Researcher: How does a nanobody grip a surface where acidic side chains lie among leucines and aromatic rings, so that covering the greasy parts means accommodating charge too? The target is Toxin ParE1/3/4 from Nitrosomonadales.

Target sequence: MAKTAQLEFAEWARKDLLEIARYIARDNPQRARSFVNELRQQCTLLVEQPGLGVARPDLAEDLRQLPYERYLIFFSETDFGILVERVLHSARNLPQQFD

Starting nanobody: QVQLQESGGGLVQAGGSLRLTCALSERTVRSYSLGWFRQPPGKEREFVASLSRVFGSTHYTDSVKGRFTISRDNAENTLYLQMNSLKTEDTAVYYCAASSKLDSSLEERYDYWGQGTQVTVSS

Structure prediction before any mutation:
Amino acid sequence: MAKTAQLEFAEWARKDLLEIARYIARDNPQRARSFVNELRQQCTLLVEQPGLGVARPDLAEDLRQLPYERYLIFFSETDFGILVERVLHSARNLPQQFD
Amino acid sequence: QVQLQESGGGLVQAGGSLRLTCALSERTVRSYSLGWFRQPPGKEREFVASLSRVFGSTHYTDSVKGRFTISRDNAENTLYLQMNSLKTEDTAVYYCAASSKLDSSLEERYDYWGQGTQVTVSS
Repeated sequence: MAKTAQLEFAEWARKDLLEIARYIARDNPQRARSFVNELRQQCTLLVEQPGLGVARPDLAEDLRQLPYERYLIFFSETDFGILVERVLHSARNLPQQFD
Repeated sequence: QVQLQESGGGLVQAGGSLRLTCALSERTVRSYSLGWFRQPPGKEREFVASLSRVFGSTHYTDSVKGRFTISRDNAENTLYLQMNSLKTEDTAVYYCAASSKLDSSLEERYDYWGQGTQVTVSS
């Protein structure tokens, strides 16, 4: 039986990670690589312990978040494990408007 | 539960403009992540644009960036797709869609769909 828990990154999360890496690499290419690896390691912890994240049903159904340094990892639980939806700088205002 | 109905499709010449409207059955347009998809003749349905409920961000497939604009009007409970500089390859049935989850380019993430409106762009 294949392992049931998988870690996947949505297209827009992969783009987020690339943008983070590019931003850091302007001054420190080695740190850009190490920091993205740290973010990925945080995501692998979520596969076994999704409870490490905080539920955000106010933002979207099934959405959870995990802070890491100045970033928020947004993820959802799926039938096969964890889908990382976005990785955003924590200084962004979320949500920007309440209805 | 929510029902969606597209309108505003039609025949337009290349280079022209058209605005699609999607009416939601309840005062809930801000409660959903919203998207537009299209199905060209003989092809599978494909992602066009989405609007995140929460982040306020928009996403577009590459072929429509700079020409199409997704927007909503909370007072009218309506989603729009403004289509400018239309090309013959934009010919398709356009569908609006809604999800209680985050927006996505994957149609499987959307639970509620309209019935579609035909857009035909003539050369």

Modeller: All the binding effects we discuss, like the structures behind them, are computed predictions rather than laboratory measurements. Numbering runs sequentially along each chain, without an antibody scheme.

Researcher: The first step is S100R, in the binder's CDR3. What happens?

Modeller: It is predicted to bind more tightly and becomes the running best. Serine and arginine both lie against target E61 and share a backbone hydrogen bond with it, while serine's additional hydrogen bond is lost. A positive side chain may suit this acidic neighbour, though the contacts alone don't explain the gain.

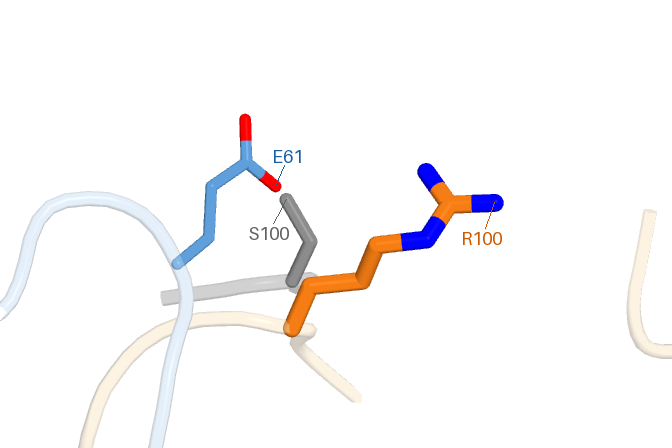
S100R beside target E61, with the old side chain gray, the new one orange and target residues blue. The close-ups each come from a single predicted structure, whose polar contacts are dashed; the description keeps to bonds found in a majority of the models.

Researcher: What about R53I and F55I in CDR2, with S105G in CDR3?

Modeller: Together they are predicted to strengthen binding, and all three carry forward. Position 53 only grazes the target before and after. I55 keeps phenylalanine's contact with target L88 but gives up F74, while binder L102 leaves target A60 for F74 and R86. Glycine loses serine's hydrogen bond to target E11, but binder S104 gains a backbone bond to that residue. The loops may settle better, though no single swap can take the credit.

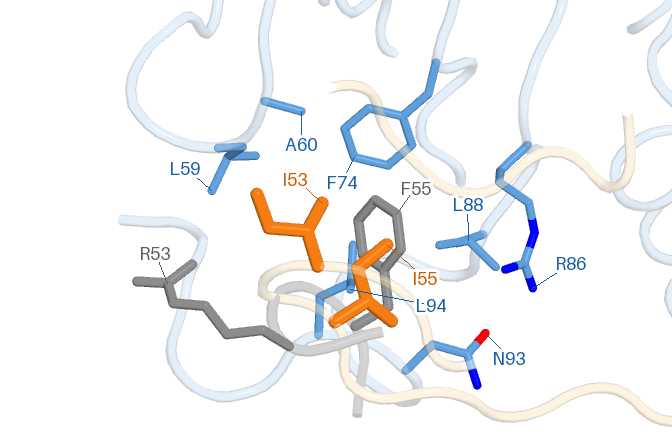
F55I and R53I with target L59, A60, F74, R86 and L88.

Researcher: How does D103S, in CDR3, fare?

Modeller: It is expected to be a far weaker binder. Aspartate hydrogen-bonds to target W12, whereas the serine variant has no reliable placement on the target. Serine may be too short to replace a carboxylate as the partner of the tryptophan.

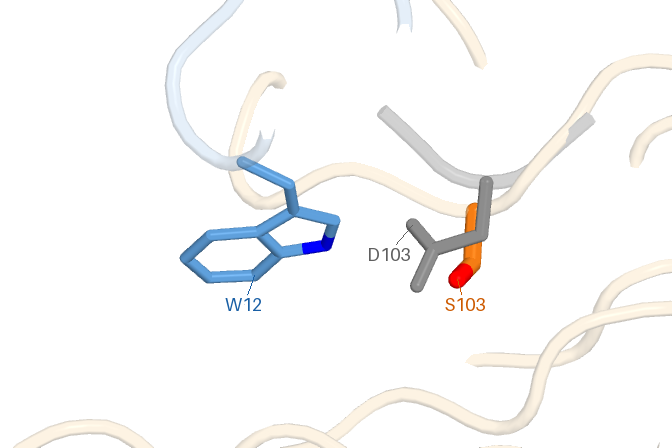
D103S overlaid on the earlier pose, beside target W12.

Researcher: And Y32V, in CDR1?

Modeller: That swap is computed to be highly favorable and joins the running best. Tyrosine has no consistent contact, while valine nestles against target A60 and Q97. Binder I55 also gains target R86, although binder K101 loses its salt bridge to target D62. A compact nonpolar side chain plausibly fits where the large ring cannot.

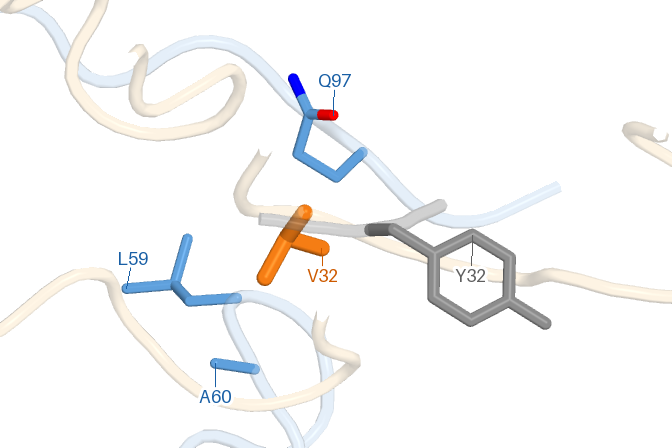
Y32V with target L59, A60 and Q97.

Researcher: What does V54K do in CDR2?

Modeller: It is predicted to be tolerated, with no clear gain, so valine stays. Both side chains rest on target L59, lysine presumably using its hydrocarbon stem. Binder K101 regains target D62 and binder L102 trades target F74 for A60, while binder I55 loses target R86. These changes may cancel out.

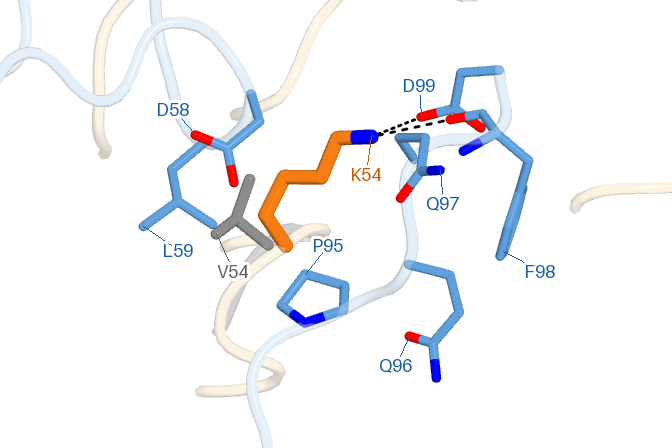
V54K with target D58, L59 and P95 through D99.

Researcher: What about S50Y, also in CDR2?

Modeller: The variant is predicted to bind much more weakly. Serine just brushes target W12, and with tyrosine no convincing complex emerges. There may be too little room for another ring beside the tryptophan.

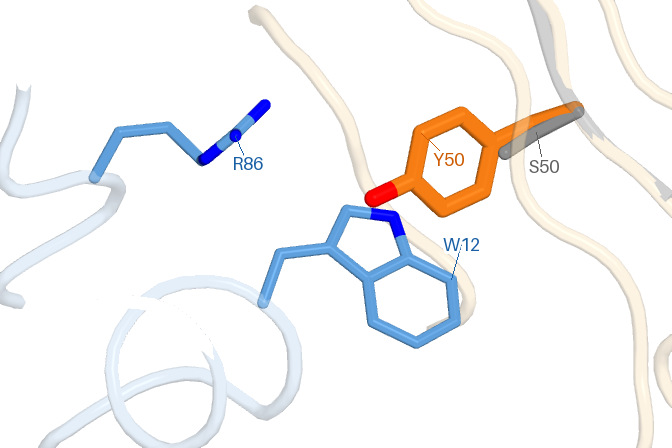
S50Y overlaid on the earlier pose, with target W12 and R86.

Researcher: Suppose CDR3 takes K101H, L102Y and G105L together.

Modeller: That is predicted to be very damaging, and the nanobody sits differently. Histidine loses lysine's salt bridge to target E61. Leucine 102 lies against target L63, F74, E85 and R86, whereas tyrosine meets K15 and E19 and hydrogen-bonds to D16. Leucine at 105 loses even glycine's light touch on target E11 and W12. The new contacts apparently fail to replace the old.

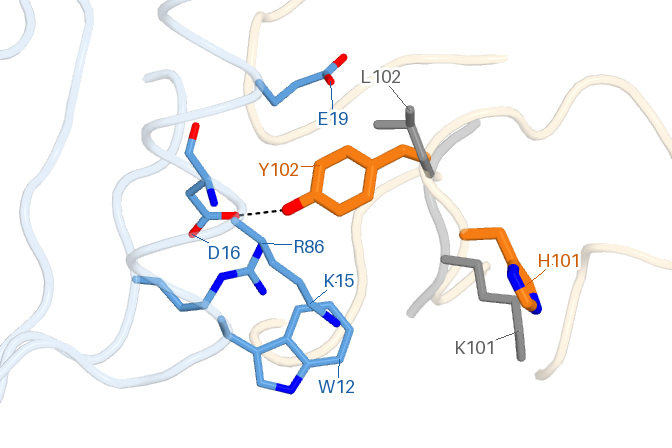
L102Y and K101H, the old binder overlaid on the new pose, with target W12, K15, D16 and E19.

Researcher: How about I53T in CDR2, with R100K and S104G in CDR3?

Modeller: This set is computed to be strongly unfavorable, leaving no dependable pose. In the running best, I53 only skims target P95, R100 now forms a salt bridge with target E61, and S104 makes backbone bonds to target E11 and W12. Glycine might loosen that backbone pairing, but this step doesn't isolate it.

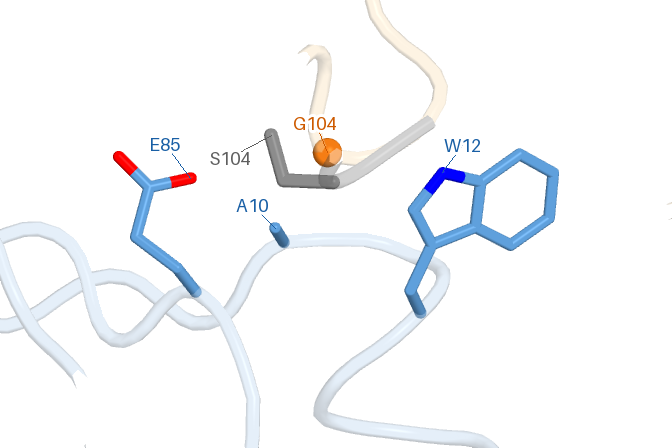
S104G with target A10, W12 and E85.

Researcher: What comes of H59W in CDR2, plus K101H and D103E in CDR3?

Modeller: They are predicted to weaken binding greatly, and the new contacts cannot be assigned. Binder H59 and D103 both engage target W12, while binder K101 pairs with target E61. Enlarging two partners of the tryptophan may crowd it, and histidine is a poor substitute for lysine's charge.

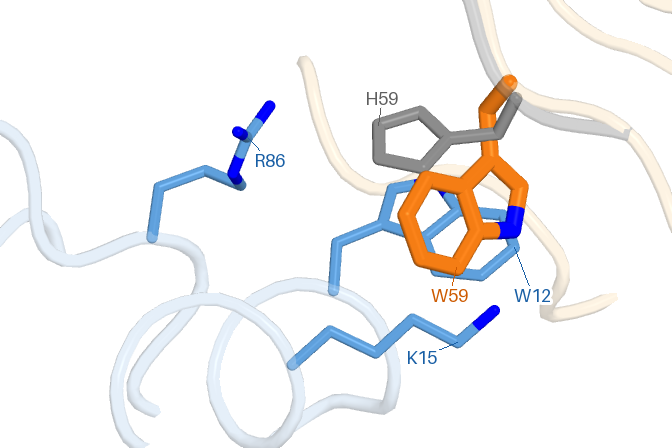
H59W overlaid on the earlier pose, with target W12, K15 and R86.

Researcher: And R100K alone, in CDR3?

Modeller: It is predicted to bind about as tightly, and arginine stays. Lysine preserves the backbone bond and packing with target E61, but the salt bridge goes and binder D111 comes near that like-charged glutamate. Either long, positive side chain seems to serve. This suggests the earlier loss with I53T and S104G involves at least one of those swaps.

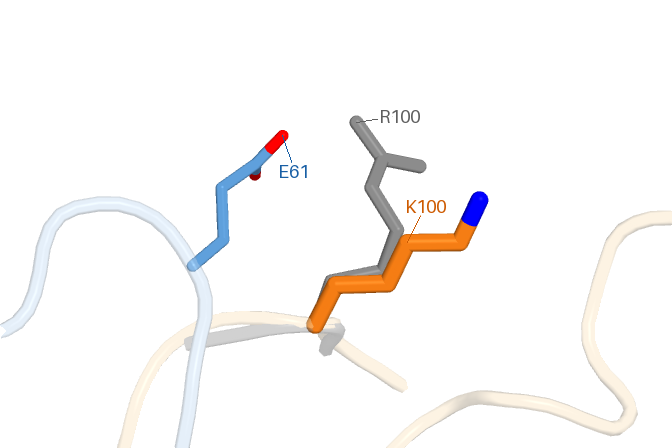
R100K beside target E61.

Researcher: Take H59I in CDR2, with S104R and G105F in CDR3.

Modeller: The result is expected to be a much weaker binder, with no trustworthy docking arrangement. All three original residues touch target W12, and binder S104 also lies against target E85. Bulky replacements at 104 and 105 could obstruct the close backbone approach, though losing histidine may matter too.

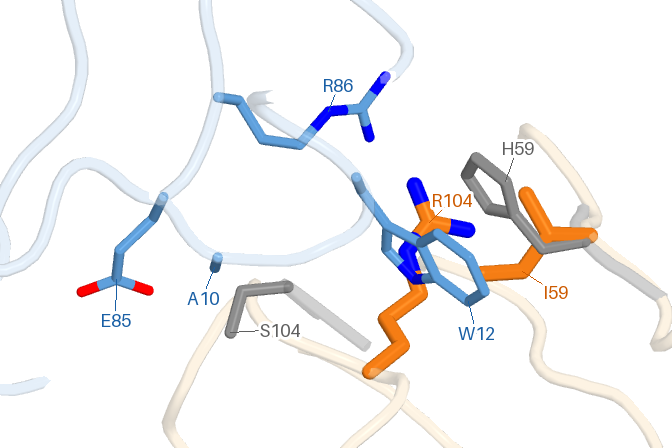
S104R and H59I overlaid on the earlier pose, with target A10, W12, E85 and R86.

Researcher: What does S50N do in CDR2?

Modeller: It is predicted to weaken binding sharply. Asparagine presses on target W12 where serine only brushes it, but binder D103 loses its hydrogen bond to W12, and binder S104 loses its backbone bonds to target E11 and W12. Together with S50Y, this suggests that extra bulk here disrupts more valuable contacts nearby.

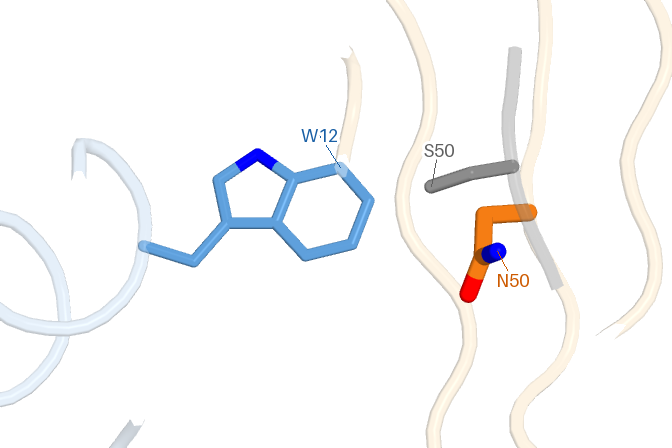
S50N beside target W12.

Researcher: How do I53R and V54I in CDR2 fare alongside G105T in CDR3?

Modeller: The combination is computed to be very unfavorable. Arginine trades a faint contact with target P95 for hydrogen bonds to the backbone of D58 and L59. Position 54 moves from target L59 to F74 and L88, and threonine leans on target W12 more than glycine does. But the nanobody shifts, separating binder V32 from target A60 and binder I55 from target R86 and L88. Local gains seem to cost the wider fit.

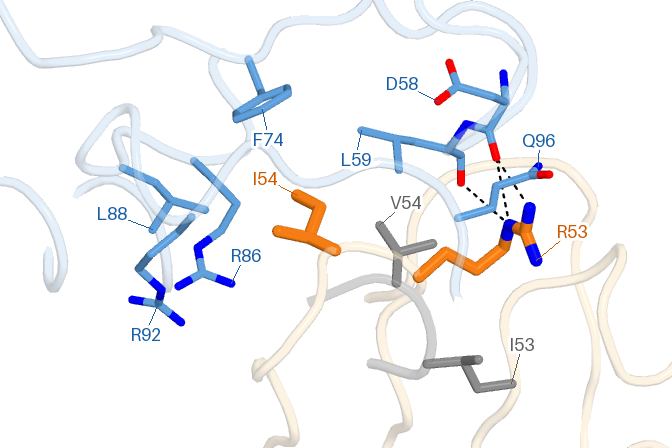
V54I and I53R with target D58, L59, F74 and L88.

Researcher: What about V32Y in CDR1, with D103F and R109E in CDR3?

Modeller: These are predicted to be severely damaging, and no credible pose remains. V32Y undoes a favorable swap, and phenylalanine cannot reproduce aspartate's hydrogen bond to target W12. Binder R109 hydrogen-bonds to target S76, rests on L83 and forms a salt bridge with E85, which glutamate would likely repel. Any of these could contribute.

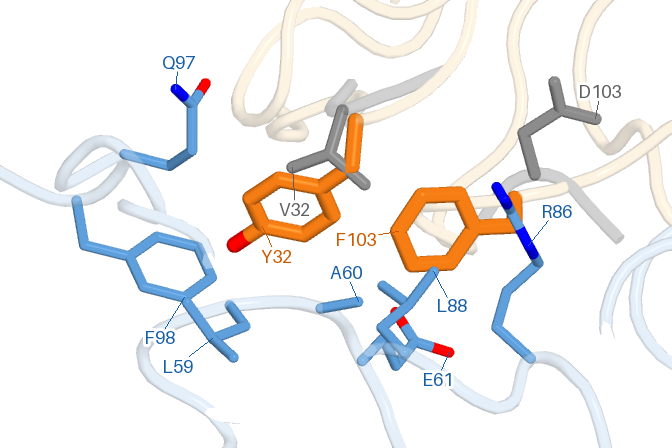
V32Y and D103F overlaid on the earlier pose, with target A60, E61, R86 and Q97.

Researcher: And S104D, in CDR3?

Modeller: It is predicted to bind far more weakly, with its position on the target unresolved. Serine sits against target E85 while its backbone pairs with target E11 and W12. Aspartate would bring extra bulk and negative charge beside that glutamate, a plausible cause.

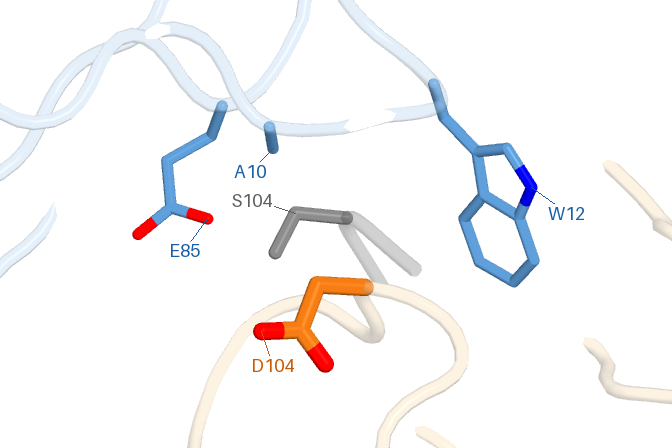
S104D with target A10, W12 and E85.

Researcher: What happens with V54T in CDR2, plus L102Y and D103T in CDR3?

Modeller: A much weaker binder is expected, again without a settled pose. The swaps alter valine's contact with target L59, leucine's seat on target L63 and F74, and aspartate's bond to target W12. Added polarity may suit those nonpolar patches poorly, but the effects cannot be separated.

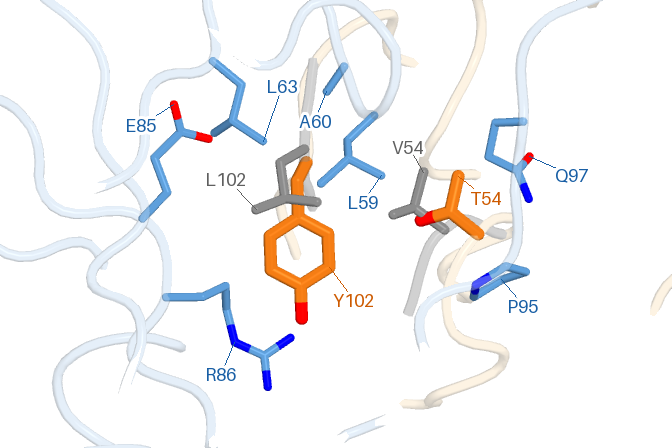
L102Y and V54T overlaid on the earlier pose, with target L59, L63, E85 and R86.

Researcher: Which design comes out best overall?

Modeller: The one carrying Y32V, R53I, F55I, S100R and S105G. It is predicted to bind much more tightly than the start, with a confidently modelled interface.

Its sequence: QVQLQESGGGLVQAGGSLRLTCALSERTVRSVSLGWFRQPPGKEREFVASLSIVIGSTHYTDSVKGRFTISRDNAENTLYLQMNSLKTEDTAVYYCAASRKLDSGLEERYDYWGQGTQVTVSS

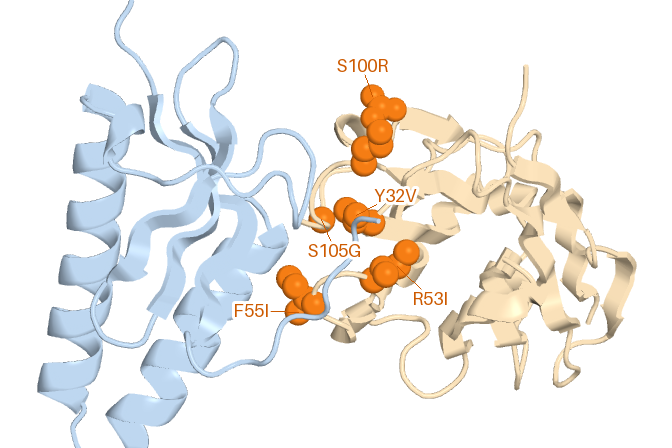
The final complex, with the target pale blue, the binder pale orange and side chains that differ from the start as orange spheres.

Researcher: So what does this target want from a binder?

Modeller: The predictions favor aliphatic side chains on its nonpolar patches: binder V32 on target A60, I55 on target L88, and L102 on target L63 and F74. Position 54 accepts valine or lysine against target L59. They also favor positive partners for its acids: arginine or lysine at 100 and K101 by target E61, and R109 by target E85. Support for positions 55, 101, 102 and 109 comes only from contacts and combined swaps.

Around target W12, they favor keeping the binder's framework F47 and CDR2 H59 for packing, D103 for its hydrogen bond, and small residues at 50, 104 and 105, which appear to let the backbones pair. The things to avoid are tyrosine at 32, extra bulk at 50, replacing aspartate at 103, and negative charge beside target E85.